# Minibinder variants against a Flavobacteriaceae response regulatory domain

The target is a response regulatory domain-containing protein from Flavobacteriaceae.

Target sequence: MKVLYLDDDTISRFLVCQAVKDKYEIDAVEKAEEAFELAKNNDYEILLIDINLNDPNIDGFGVLEKLKTFSHLKDSTYIAHTNYFGEEWKLKCIDGGFHYYNPKPFMLSEFEKLIKK

Starting binder sequence: MNKFDGLTRAELRREVVQLRHMVKQKRMEALWVKGYYRTSKDAGLREFLRLAYPALLARIAELKEDIAILEEMLN

Structure prediction before any mutation:
């Protein structure tokens, strides 16, 4: 199982990569452009996307929209991984097209509950 | 005059909830960074972790300042 993880926060990327390193293959990138380049050329079962990317031109919903245009990712699972907390944000993420909402901090046990359904 | 001027009381309460959650998130991340530092043997990784811990503490301090402003506005 291979994961693409997009988050502009270097500490967050480190912690997620450490948490999964012995269980899942993961490509973690800082910028949306890097995620699109990897997505064009690779298969990912899981797309883990931070909503706030500190980029005035795109947020995680914009990234989701573009990633869904890649036909080889049509059966992939899209997970919002965000510091935005609560039921309102969960509903926003689901209504925005994510399959799951996974608030920060990253917890491997919670992540595995989502992907093993 | 502060960065939360113009919010309703309901909006202020929701912001407090958001910021309190972010503090909890950053505290947990700081504990994990500290743990990885104690067990890591790689010099480059240890230097990264050594810098990451105080950065997380600084972010927590900023969030707590914002929470204090919000709590004063709600009193």
């Amino acid at each position: 199982m291979k994961v693409l993880y997009l988050d502009d926060d270097t500490i967050s990327r480190f912690l997620v990569c450490q948490a999964v390193k012995d269980k899942y293959e993961i490509d973690a990138v800082e910028k949306a452009e890097e995620a699109f380049e990897l997505a064009k050329n690779n298969d990912y079962e899981i797309l883990l996307i931070d909503i706030n990317l500190n980029d005035p031109n795109i947020d995680g919903f914009g990234v989701l929209e573009k990633l869904k245009t890649f036909s080889h990712l049509k059966d992939s699972t899209y997970i919002a991984h965000t510091n935005y907390f609560g039921e309102e944000w969960k509903l926003k993420c689901i209504d925005g097209g994510f399959h799951y909402y996974n608030p920060k901090p990253f917890m491997l046990s919670e992540f595995e509950k989502l992907i093993k359904k | 005059m502060n960065k939360f001027d113009g919010l309703t009381r309901a909006e202020l309460r929701r912001e407090v909830v958001q910021l309190r959650h972010m503090v909890k998130q950053k505290r947990m991340e700081a504990l994990w960074v500290k743990g990885y530092y104690r067990t890591s043997k790689d010099a480059g990784l240890r230097e990264f972790l050594r810098l990451a811990y105080p950065a997380l503490l600084a972010r927590i301090a900023e969030l707590k300042e914002d929470i204090a402003i919000l709590e004063e506005m709600l009193n």

All structures and outcomes here are computed, so every statement about binding is a prediction and not a measurement.

## Variant 1

In Gln18Tyr + Gln25Ser + Tyr36His + Ala52Trp, binder Gln18 initially hydrogen-bonds to the backbone of target Phe85. The other three rest on target Lys104/Pro105, Phe14/Leu15/Gln18 and Ile11, respectively. The variant comes out far behind the starting design in the prediction. No reliable binding arrangement emerges; tryptophan may be too bulky for a site holding alanine.

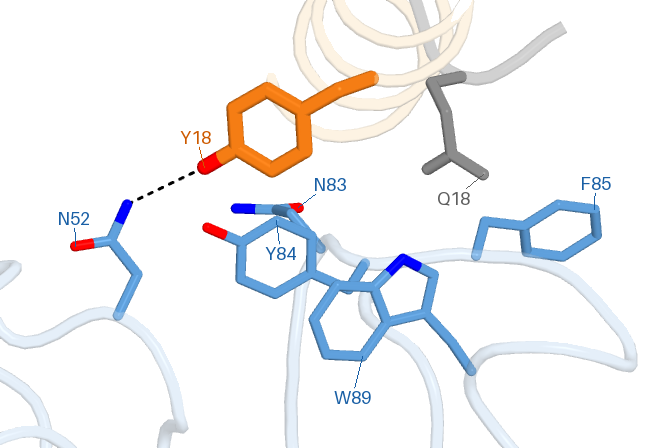
Gln18Tyr near target Asn83, Tyr84 and Phe85, with the old side chain gray, the new one orange and target residues blue. These views use one predicted model apiece and draw its polar contacts as dashes; the discussion ignores those that don't recur across predictions.

## Variant 2

Val17Ala + Gln25His + Met28Leu + Leu49Ala alters binder residues lying against target Phe85, Lys104/Pro105, Pro105 and Phe14, respectively. The prediction puts it far behind. Binder His25 adds a hydrogen bond to target Asn83, but both alanines lose contact and Leu28 only grazes target Pro105. The lost nonpolar packing probably outweighs the new bond.

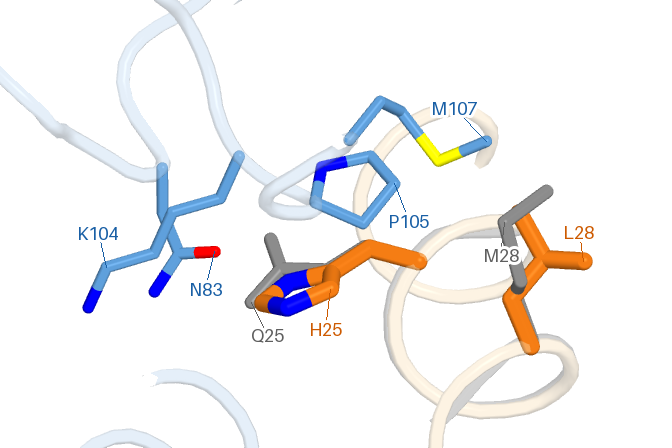
Gln25His and Met28Leu beside target Asn83, Lys104, Pro105 and Met107.

## Variant 3

Glu29Arg + Trp32Tyr + Val33His + Leu49Phe centers on target Leu15, which the first three binder residues touch, Val33 only lightly. Binder Trp32 also covers target Pro105 and Met107, and Leu49 meets target Phe14. This combination comes out well behind in the prediction. Its placement is uncertain, perhaps because new polar groups suit this hydrophobic surface poorly.

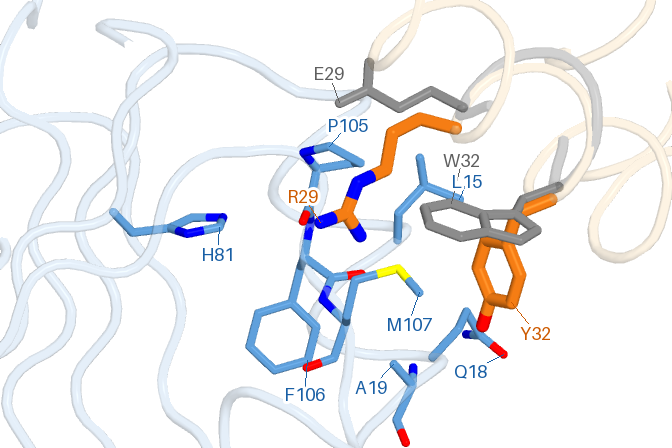
Glu29Arg and Trp32Tyr, overlaid on the earlier pose, near target Leu15, Pro105 and Met107.

## Variant 4

Glu29Gln + Trp32Tyr + Tyr36Glu + Phe48Tyr replaces three binder residues touching target Leu15, along with Phe48, which covers target Thr10, Ile11 and Phe14. In the prediction it falls far behind. The complex cannot be modelled with confidence. A charge and extra hydroxyls could be costly to bury here.

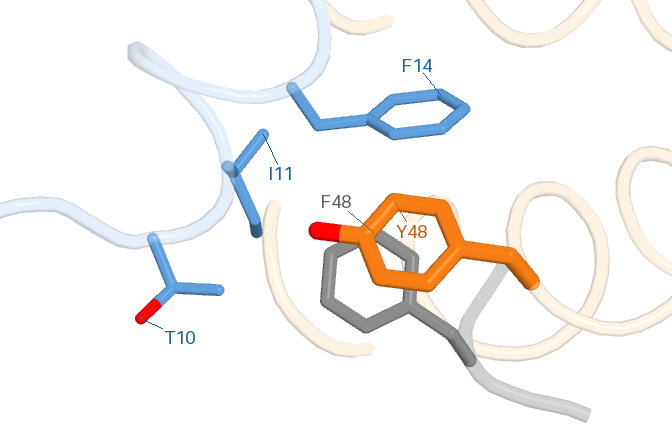
Phe48Tyr beside target Thr10, Ile11 and Phe14.

## Variant 5

Val17Ile + Gln18Val + Phe48Leu + Leu56Arg changes two binder contacts with target Phe85 and two with target Ile11. It comes out behind by a wide predicted margin. Binder Val18 cannot make the hydrogen bond to target Phe85, and Leu48 misses target Phe14. Binder Arg56 and Arg14 form salt bridges with target Asp9 and Glu88, while Lys26 loses its bridge to Asp9. The new ion pairs apparently cannot offset the losses.

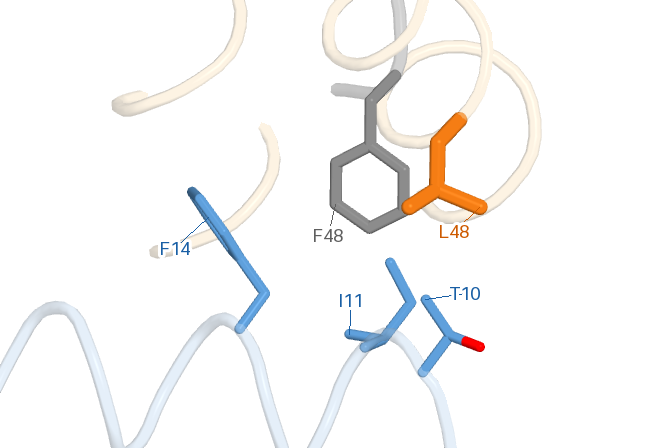
Phe48Leu beside target Thr10, Ile11 and Phe14.

## Variant 6

In Met22Gln + Met28Ile + Trp32Phe + Ala58Gln, the first three binder residues start against target Asn83, Pro105 and Leu15/Pro105/Met107, respectively; Ala58 makes no lasting contact. The variant comes out ahead in the prediction, and its edits are carried forward as the best design so far.

Binder Gln22 and Ile28 keep their partners, Phe32 retains only target Met107, and Glu29 gains target Pro105. Binder Lys26 loses its salt bridge. The contacts do not clearly explain the gain, though glutamine may suit the polar target Asn83 better than methionine.

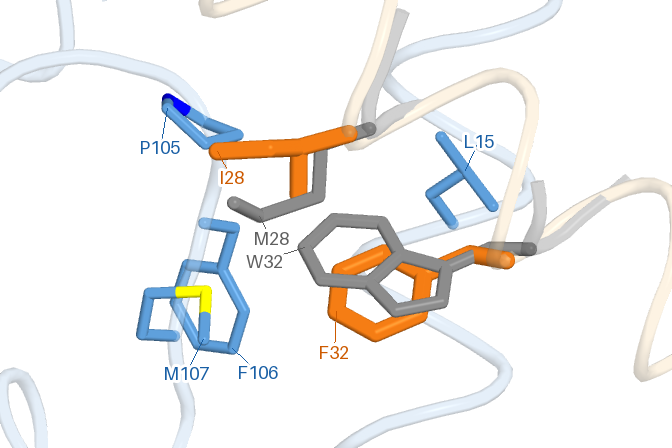
Trp32Phe and Met28Ile near target Leu15, Pro105, Phe106 and Met107.

## Variant 7

Arg14Glu + Gln22Trp + Tyr36Phe + Leu49Ala alters binder residues touching target Glu88 (faintly), Asn83, Phe14/Leu15/Gln18 and Phe14, respectively. The prediction leaves it behind the best design so far. Binder Trp22 hydrogen-bonds to the backbone of target Asn83 and reaches Tyr84. However, binder Phe36 loses target Leu15 and Ala49 scarcely reaches target Phe14, suggesting thinner hydrophobic coverage.

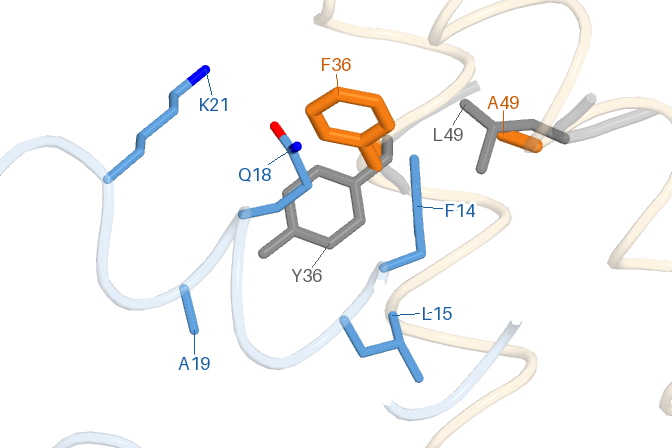
Tyr36Phe and Leu49Ala near target Phe14, Leu15 and Gln18.

## Variant 8

Lys3Pro + Arg14Ala + Val17Ala + Gln18Asn involves a noncontacting binder loop residue, a light contact with target Glu88 and two contacts with target Phe85. This variant comes out behind in the prediction. Binder Asn18 preserves the backbone hydrogen bond, but neither it nor Ala17 packs against target Phe85. The shorter side chains probably leave that ring less covered.

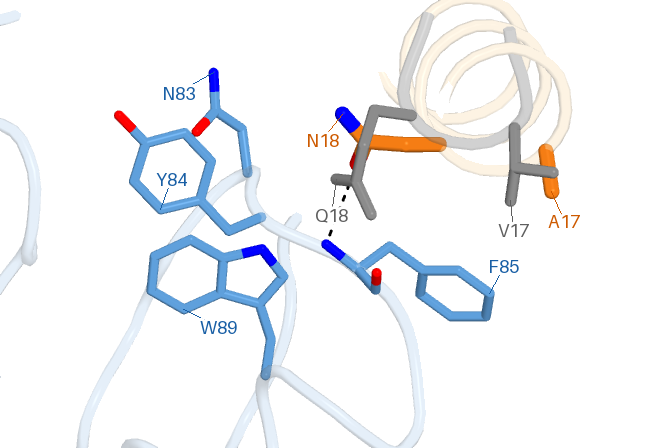
Gln18Asn and Val17Ala near target Tyr84, Phe85 and Trp89.

## Variant 9

Phe32Met + Phe48Leu + Leu49Phe + Ala52Gly replaces the binder's contact with target Met107 and three second-helix residues covering target Thr10, Ile11 and Phe14. The result lands far behind in the prediction. Binder Met32 shifts to target Leu15, Leu48 keeps only target Phe14, Phe49 makes no stable contact, and Gly52 just brushes target Ile11. The second helix likely fits less closely, and glycine may also destabilize it.

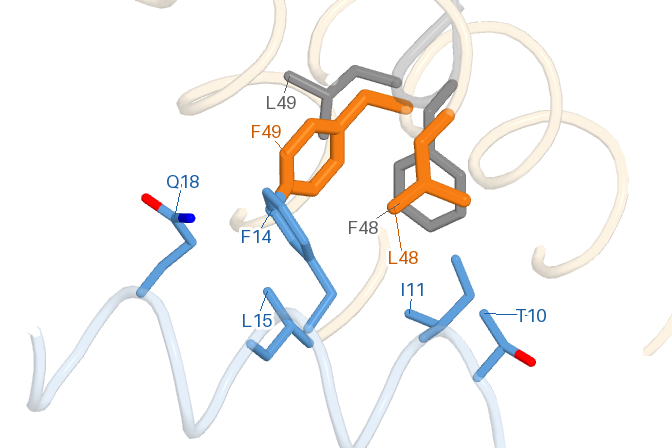
Phe48Leu and Leu49Phe near target Thr10, Ile11 and Phe14.

## Variant 10

Asn2Thr + Glu15Thr + Lys26His + Leu49Ile changes three binder residues without persistent target contacts, plus Leu49, which sits against target Phe14. The prediction places it ahead, so all four edits join the best design so far.

Binder Ile49 keeps that contact, Val33 now packs against target Phe14 and Leu15 in place of Tyr36, and Arg59 forms a salt bridge with target Asp9. This repacking and charge pairing may explain the gain, but no single edit can be credited.

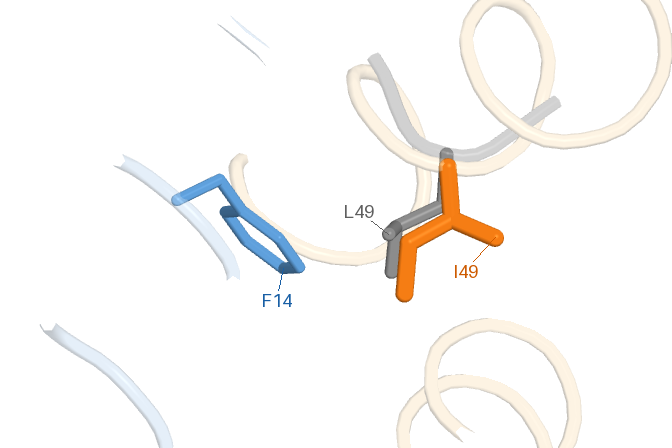
Leu49Ile beside target Phe14.

## Variant 11

In His21Arg + Tyr36His + Leu45Phe + Phe48Lys, binder His21 initially touches target Phe85 and hydrogen-bonds to the backbone of target Lys104. The others meet target Gln18, Phe14 and Thr10/Ile11/Phe14, respectively. The variant comes out far behind in the prediction. The binder shifts, Arg21 lacks the hydrogen bond, and Lys48 loses contact, plausibly because a charged chain replaces an aromatic ring poorly on this nonpolar patch.

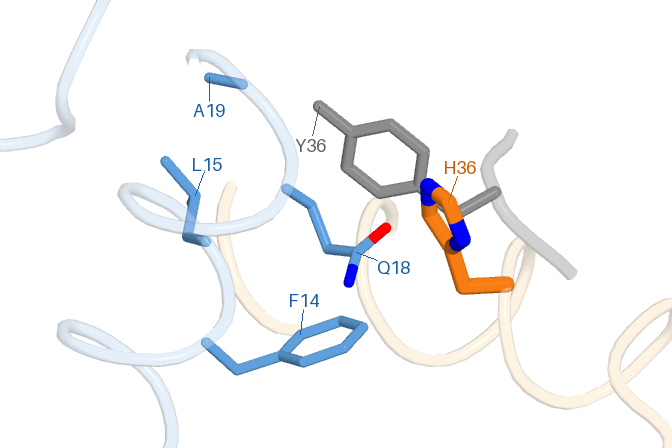
Tyr36His near target Phe14, Leu15, Gln18 and Ala19.

## Variant 12

Gln25Tyr + Ile28Ser + Leu45Gln + Leu56Ile alters binder residues resting on target Lys104/Pro105, Pro105, Phe14 and Ile11, respectively. It trails far behind in the prediction. All four contacts persist, and binder Tyr25 reaches target Asn83 while Gln22 loses it. Binder Glu29 leaves target Pro105 and approaches the similarly charged Asp9. Repulsion and more polar packing may both contribute.

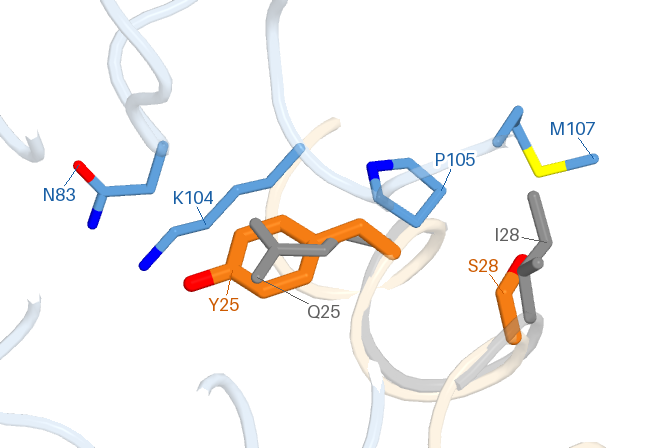
Gln25Tyr and Ile28Ser near target Asn83, Lys104, Pro105 and Met107.

## Variant 13

Arg14Tyr + Ile28Leu + Tyr36Phe + Ala52Val changes binder contacts with target Glu88 (marginal), Pro105, Gln18 and Ile11, respectively. The prediction has this set coming out behind. Binder Tyr14 hydrogen-bonds to target Trp89, but Val33 loses target Phe14 and Leu15, and Phe48 loses target Thr10. The larger Val52 may hold the binder slightly away from this helix.

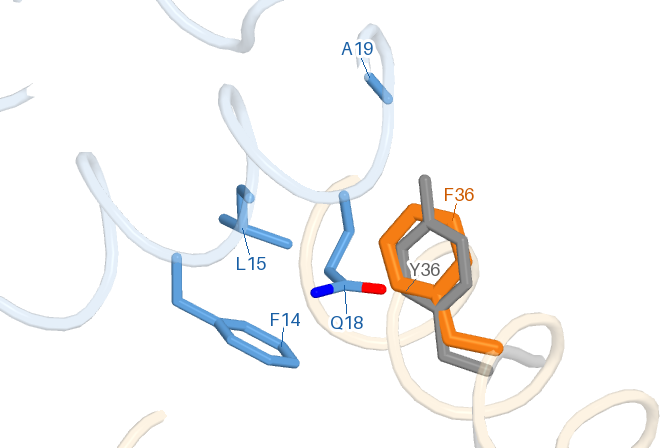
Tyr36Phe near target Phe14, Leu15, Gln18 and Ala19.

## Variant 14

Gln18Thr + His21Tyr + Gln25Phe + Glu29Trp replaces the binder residues hydrogen-bonded to target Phe85 and Lys104, and two that flank target Pro105. It comes out a long way behind in the prediction. No dependable pose is found. Three bulky aromatics along one helix face may crowd the target loops.

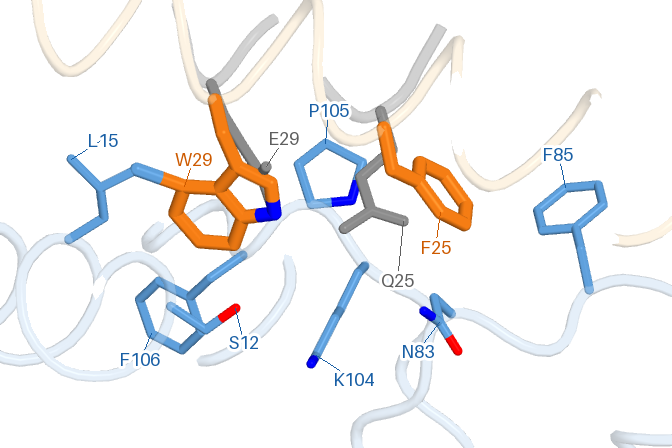
Glu29Trp and Gln25Phe near target Leu15, Lys104 and Pro105.

## Variant 15

Arg14Gln + Gln25Leu + Phe32Asp + Leu45Ser alters binder residues touching target Glu88 (weakly), Lys104/Pro105, Met107 and Phe14, respectively. In the prediction, it ends up behind. Binder Leu25 takes over target Asn83 from Gln22, while Asp32 loses target Met107 and only skims Leu15. A short, charged side chain is probably a poor match for these hydrophobic residues.

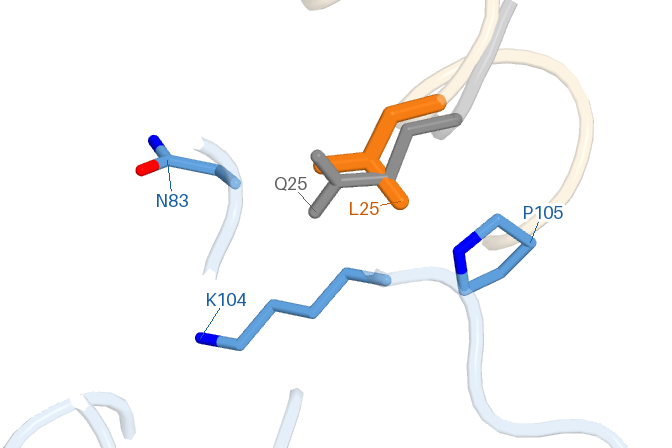
Gln25Leu beside target Asn83, Lys104 and Pro105.

## Variant 16

His21Ile + Gln22Thr + Gln25Arg + Glu29Gln rewrites the binder stretch facing target Asn83, Phe85, Lys104, Pro105 and Leu15. The prediction sets it far behind, with no trustworthy pose. Isoleucine cannot make the hydrogen bond of binder His21, and Arg25 may repel target Lys104.

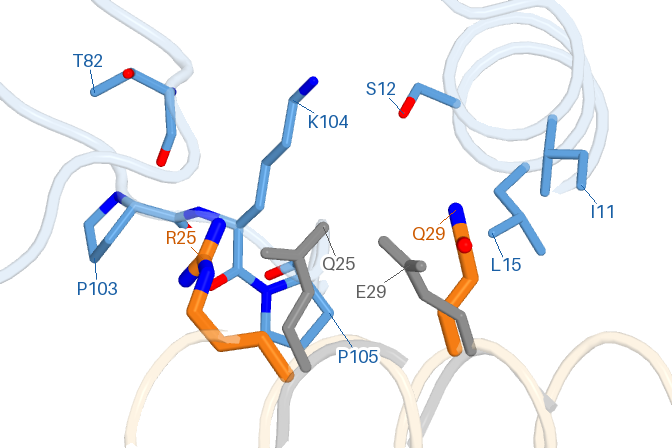
Gln25Arg and Glu29Gln, overlaid on the earlier pose, near target Leu15, Lys104 and Pro105.

## Variant 17

In Val17Met + His21Ile + Gln25Asp + Leu56Ile, binder Val17 initially just reaches target Phe85, and the others touch target Phe85/Lys104, Lys104/Pro105 and Ile11, respectively. This variant comes out far behind in the prediction. Binder Ile21 still packs against target Phe85 but lacks the hydrogen bond to Lys104, and Asp25 forms no salt bridge. Binder Gln22 also loses target Asn83, suggesting weaker anchoring to the loops.

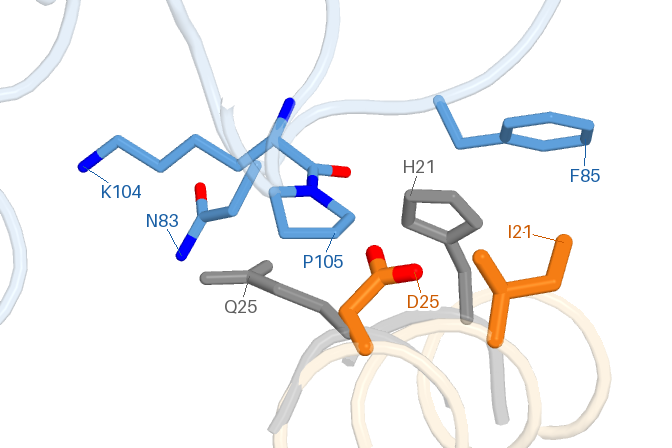
Gln25Asp and His21Ile near target Asn83, Phe85, Lys104 and Pro105.

## Best design and target preferences

Variant 10, which includes the edits of variant 6, is the overall best. It comes out far ahead of the start in the prediction, with a confidently modelled interface.

Final binder sequence: MTKFDGLTRAELRRTVVQLRHQVKQHRIEALFVKGYYRTSKDAGLREFIRLAYPALLQRIAELKEDIAILEEMLN

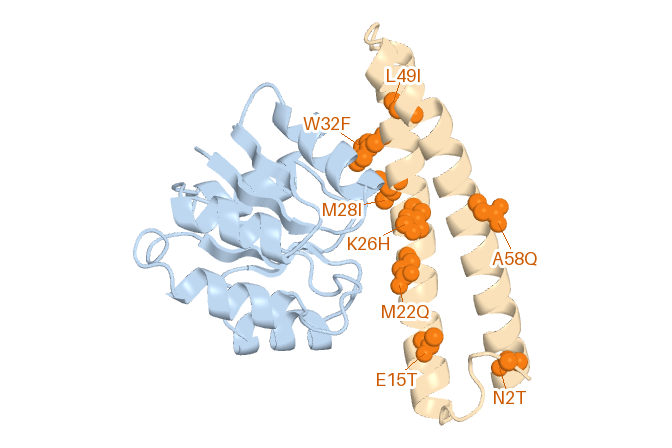
The final complex, with the target pale blue, the binder pale orange and side chains that differ from the start as orange spheres.

Because edits were always combined, preferences at individual positions are inferences. At the target's loops, the predictions favor binder Gln18 and His21, which pack against target Phe85 and hydrogen-bond to the backbones of target Phe85 and Lys104, respectively. They also favor binder Gln22 at target Asn83, Gln25, Ile28 and Glu29 around target Pro105, and Phe32 at target Met107.

On the target helix bearing Ile11, Phe14 and Leu15, the predictions favor close hydrophobic packing: an aromatic ring at binder position 48, aliphatic side chains at 33, 45, 49 and 56, and a small alanine at 52. At the margins, binder Tyr36 meets target Gln18 and binder Arg59 pairs with target Asp9.

The predictions disfavor replacing binder Gln18, His21, Gln25, Glu29 or Phe48, adding charge against the nonpolar patches, and giving up close packing for an extra hydrogen bond or salt bridge.